# Fitting a minibinder to the acetylase RimI

A single tryptophan sits in this site on RimI, the ribosomal protein S18 acetylase from Staphylococcaceae, beside the tail of a 74-residue helical minibinder. All structures and binding effects here are model predictions, and experiments might show otherwise.

Target sequence: MIRKANVDDAEAIAKILVHSWQVNFKDVVPEDYLNQMDPYKISIGIRKSLDENTLFVAIVDEKVVGFVGCGSNRLQSHPEYDSELHAIHVLPHNKGSGIGRKLFTTAQESLRAQGYKKMILSVFKANTAQIFYEKLGSESIGVRSVEYGGKKSVEKLYGWNLE

Starting binder: MRKIKDFSDEEIRERFDKVMAEDFGIDEVSDEDFNAFLKNLRKRAGDVEVDEEKAREVILDGAYILMASKAMPN

Each mutant is built on the running best, initially this binder, and its swaps carry forward only if it improves on that design.

## D23S, D61N, Y64H

Gain, loss or no change from these swaps? A large predicted loss. In the binder's third helix, D61 forms a salt bridge with target K48, and Y64 lies against target K41, I44 and K48. D23 bonds to target K41 through its backbone. The mutant cannot be placed reliably, perhaps because it gives up both charge pairing and ring surface.

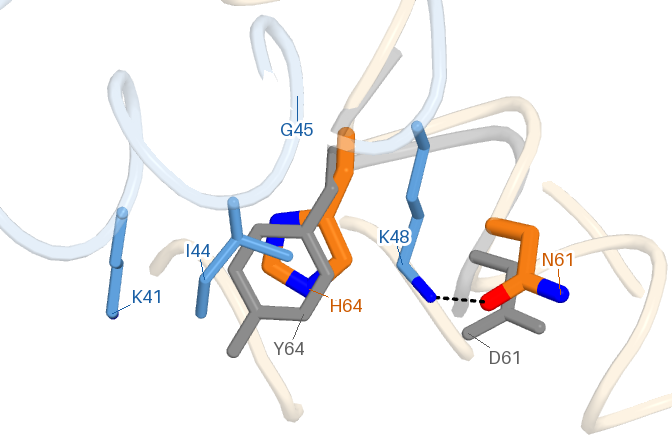
Y64H and D61N near target K41, I44 and K48, with old side chains gray, new ones orange and target residues blue. Each close-up shows one of several predicted models, with close polar atoms joined by dashes; some don't hold up in repeat predictions, and the text doesn't count them.

## Y64I, K70R, M72N

On a budget that covers only improvements, does this trio qualify? No, predicted binding falls steeply, and the binder's position becomes uncertain. Tail residue M72 normally nestles among target L17, I46, H86 and A87, a largely nonpolar pocket that probably suits asparagine poorly. The Y64 ring also goes.

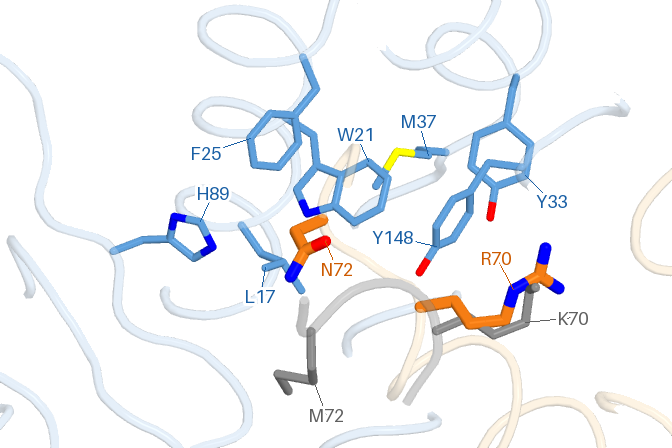
M72N and K70R overlaid on the earlier pose, with target L17, W21 and Y148.

## N40H, D61W, K70M

Is binding up, down or flat after these swaps? Far down in the prediction, with no dependable pose. Removing D61's charge opposite target K48 may contribute, as may disturbing N40's hydrogen bond to target E52.

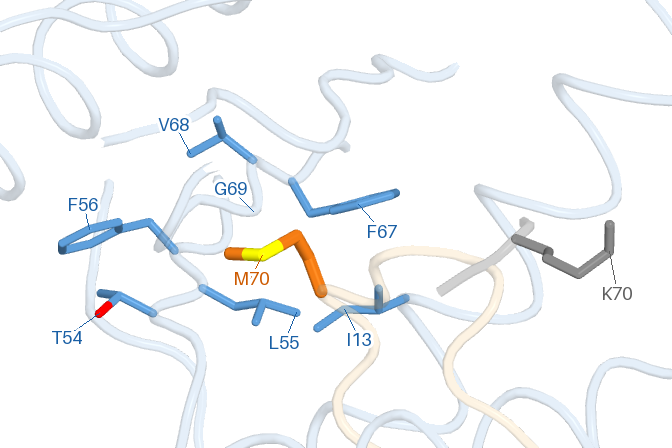
K70M overlaid on the earlier pose, with target L55, F67 and G69.

## I26S, A71Y, N74L

Before these go on the order sheet, do they hurt binding? No, they are predicted to be essentially neutral. Leucine forfeits terminal N74's hydrogen bonds, while Y71, ending helix 3, adds packing against target W21, Y33, M37 and I42. These effects may cancel. Loop position 26 has no lasting target contact either way.

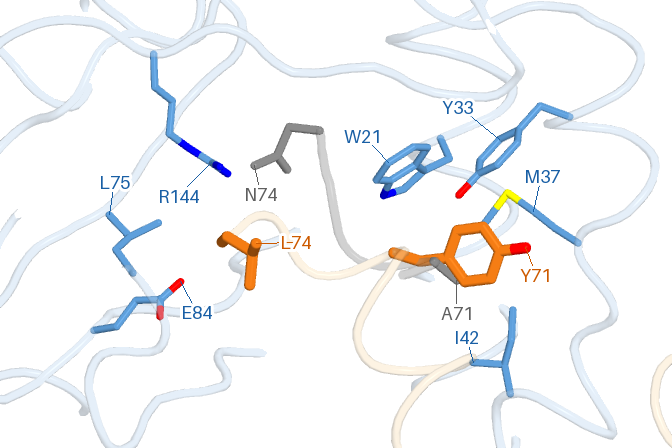
N74L and A71Y with target W21, Y33 and I42, the old binder overlaid on the new pose.

## D23E, E32S, R44M

How does this mutant compare with the running best? It is expected to underperform. In helix 2, R44 pairs with target E52 and bonds to the backbone of target K48. Uncharged methionine merely grazes E52, and binder N40 loses its bond there too, which plausibly explains the decline.

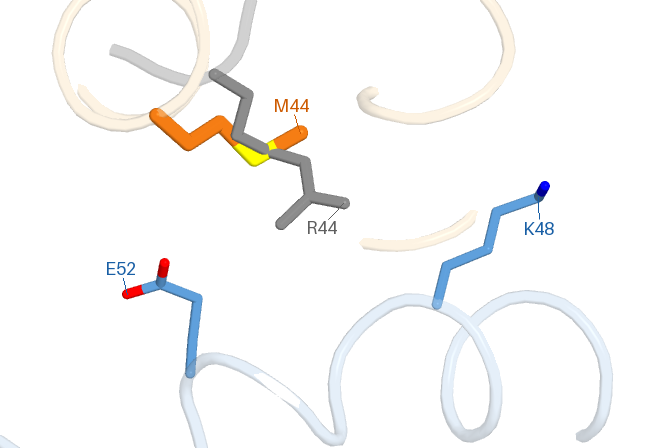
R44M beside target K48 and E52.

## N40R, D61W, M67W

Do these swaps reduce affinity? Yes, predicted affinity drops sharply. R40 gains a salt bridge to target E52 and W67 reaches target Y33. However, W61 touches target K48 without balancing its charge, and binder M72 leaves target L17. The losses apparently outweigh the additions.

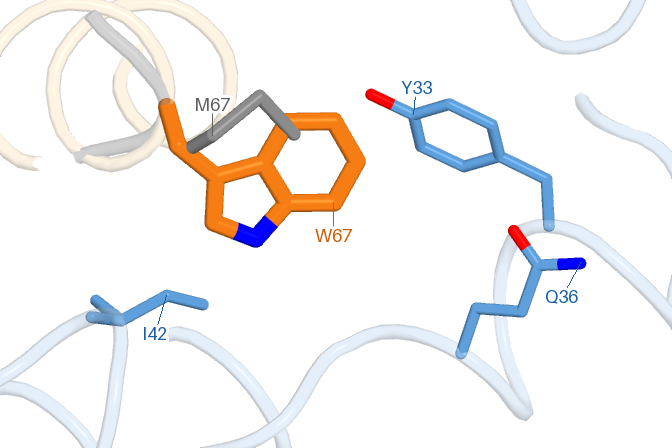
M67W beside target Y33, Q36 and I42.

## G25E, Y64R, K70S

Is this trio a gain, a loss or neither? A heavy computed loss, without a trustworthy pose. Arginine replaces the ring lying between target K41 and K48, so repulsion among positive charges is one possible cause.

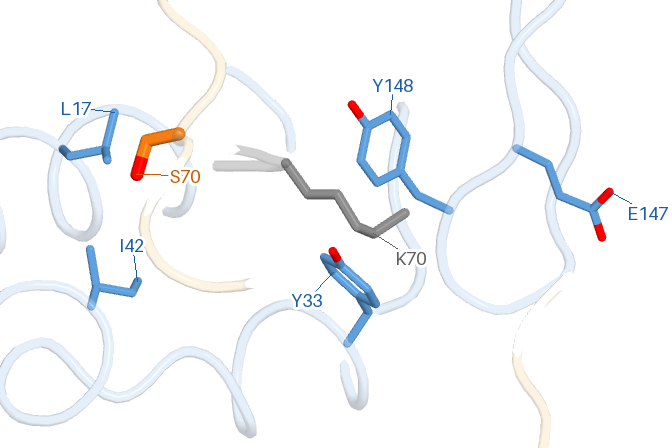
K70S overlaid on the earlier pose, with target Y33, E147 and Y148.

## N40R, M72F

If only improvements earn a place, does this pair qualify? It does: predicted binding rises, and both swaps carry forward. F72 keeps methionine's pocket contacts and also reaches target L55 and F67, suggesting that the ring fills the hollow better. R40 turns a hydrogen bond to target E52 into a salt bridge, and binder R44 adds one to target D51. Neither swap can take sole credit.

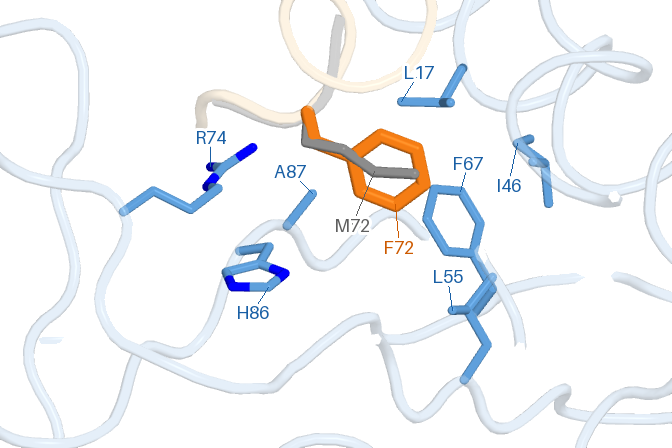
M72F among target L17, I46, L55, F67 and H86.

## D61N, K70R, F72I

Up, down or flat with these three? Modelled binding goes down. The shorter, branched I72 loses all of phenylalanine's pocket contacts and rests against target R74. N61 offers target K48 a hydrogen bond in place of a salt bridge, while position 70 stays peripheral.

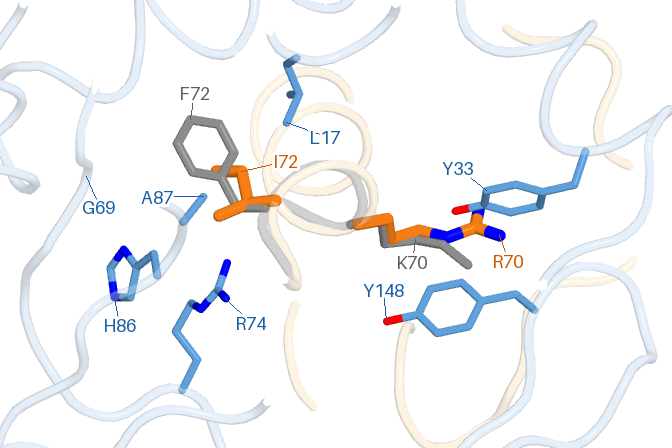
F72I and K70R with target L17, R74, H86 and Y148.

## Y64H, N74A

Would ordering this pair cost any binding? Yes, predicted binding suffers badly. N74 hydrogen-bonds to target Y133 and to the backbone of target H86, I88, S122 and F124; alanine keeps none of this. H64 also retains only target I44 of tyrosine's partners, so two separate patches thin out.

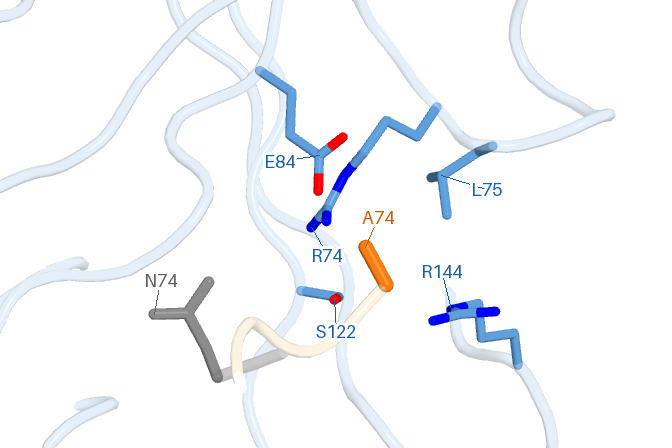
N74A with target E84, S122 and R144, the old binder overlaid on the new pose.

## Y64R, S69N, K70R

How do these swaps measure up to the running best? They are predicted to fall far short. R64 brings positive charge close to target K48, and N69 loses serine's side-chain bond to target R74. New bonds from R70 to target Y33 and Y148 seem unable to compensate.

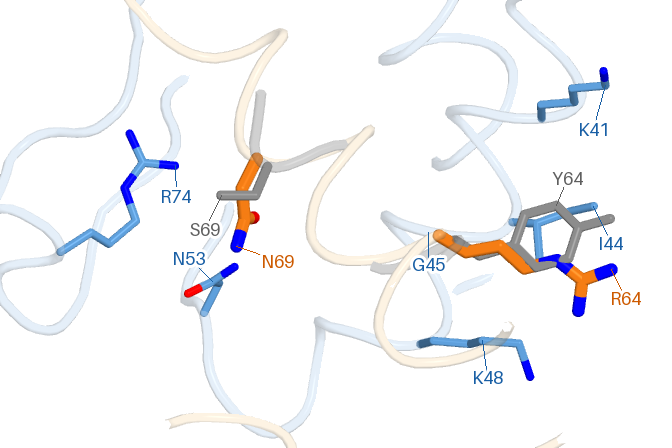
Y64R and S69N near target I44, K48 and R74.

## F24M, Y64R

Does this pair lower affinity? Yes, greatly, in a prediction that yields no settled pose. Both rings that lean on target K41 disappear, and arginine again probably sits badly among the target's lysines.

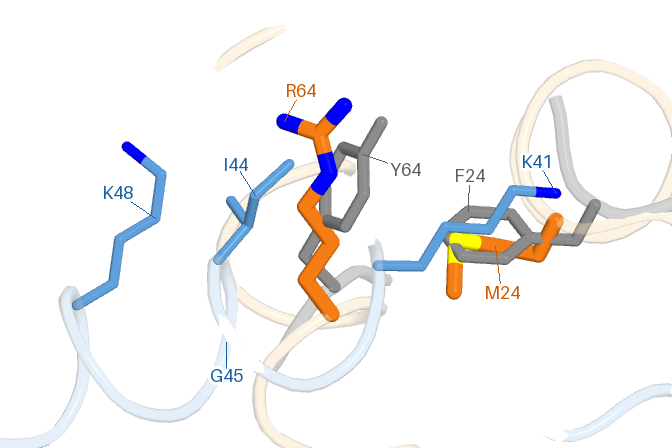
Y64R and F24M near target K41, I44 and K48.

## A68V, N74L

Gain, loss or no change here? A large modelled loss. L74 again abandons the terminal hydrogen bonds, now without Y71 as a possible offset. V68 touches more of the target helix around G45, but binder I65, S69 and F72 each lose contact, hinting that its bulk displaces them.

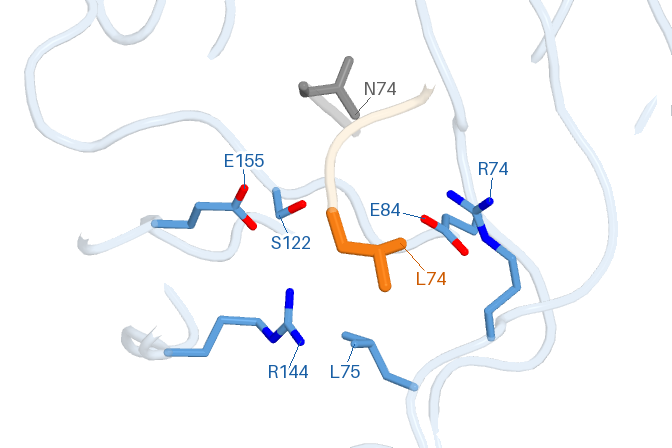
N74L with target S122, R144 and E155, the old binder overlaid on the new pose.

## D23E, F37M, P73K

With funds only for tighter binders, does this mutant qualify? Yes, predicted binding climbs substantially, and all three swaps stay. In the tail, K73 preserves proline's packing against target W21 and F124. It adds contact with target Y148, hydrogen bonds to target H89 and S122, and a salt bridge to target E155, despite the target's positive R144 nearby. E23 keeps its backbone bond and binder M37 makes no steady contact, so K73 is the likeliest contributor, though it is not tested alone.

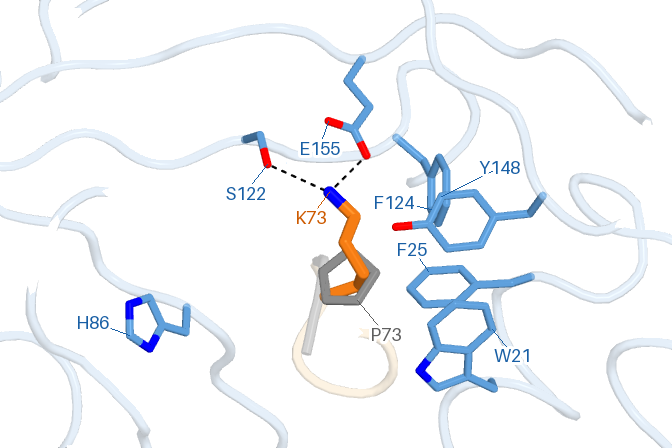
P73K among target W21, S122, F124, Y148 and E155.

## R44Q, D61Q, Y64Q

Which way does binding move with three glutamines? Down, by prediction. They still touch the target, but neutral amides cannot maintain the salt bridges to its D51, E52 and K48. Q64 also lets go of target K41.

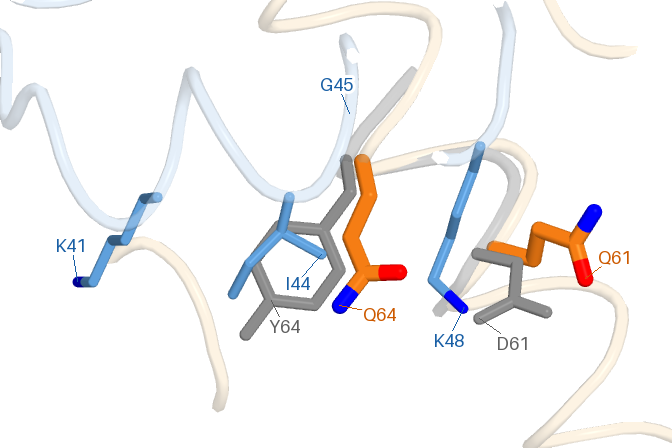
Y64Q and D61Q beside target K41, I44 and K48.

## D61Y, S69D, N74W

Before ordering, should we expect these swaps to hurt? Yes, computed binding weakens. W74 packs widely, including against target L85, I88 and Y133, but keeps only the backbone hydrogen bond to target F124. Y61 loses the salt bridge to target K48, and D69 the side-chain bond to target R74. Added packing apparently cannot replace these polar links.

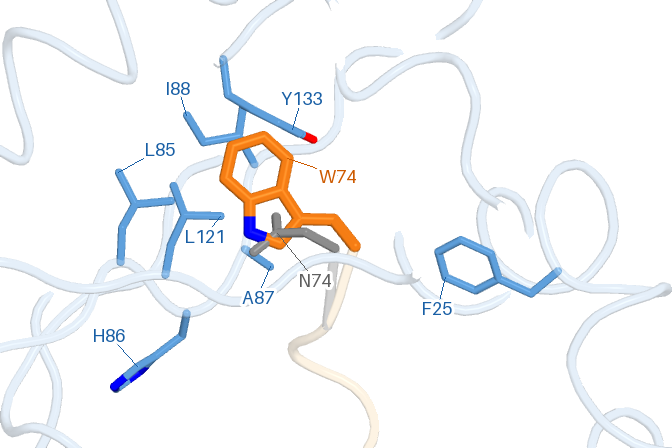
N74W among target L85, I88, L121 and Y133.

## What RimI wants from a binder

The best design carries D23E, F37M, N40R, M72F and P73K, and is predicted to bind far better than the start.

Final sequence: MRKIKDFSDEEIRERFDKVMAEEFGIDEVSDEDFNAMLKRLRKRAGDVEVDEEKAREVILDGAYILMASKAFKN

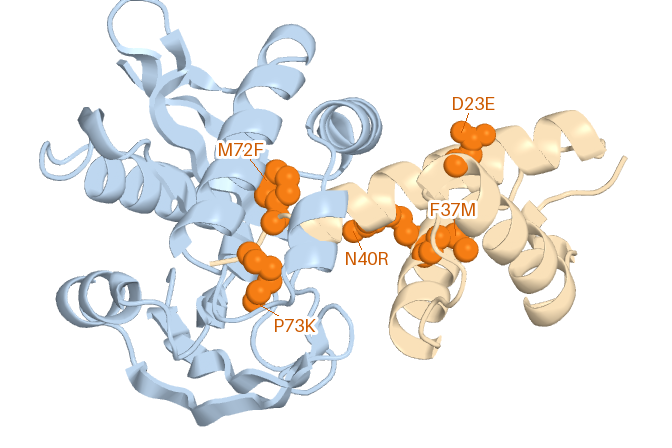
The final complex, with the target pale blue, the binder pale orange and changed side chains as orange spheres.

The predictions favor a binder tail with an aromatic ring at 72 for the nonpolar pocket, lysine at 73 to reach target E155, and asparagine at 74 to bond with the target's strands. Along the helices they favor complementary charges, with R40 and R44 facing the target's D51–E52 patch and D61 facing target K48. They also favor keeping F24 and Y64 against target K41, a small A68, and S69 bonded to target R74.

Designs fare worse in the predictions when they neutralize those charges, replace Y64, or put asparagine or isoleucine at 72. Because every mutant combines swaps, these preferences for single positions remain inferences.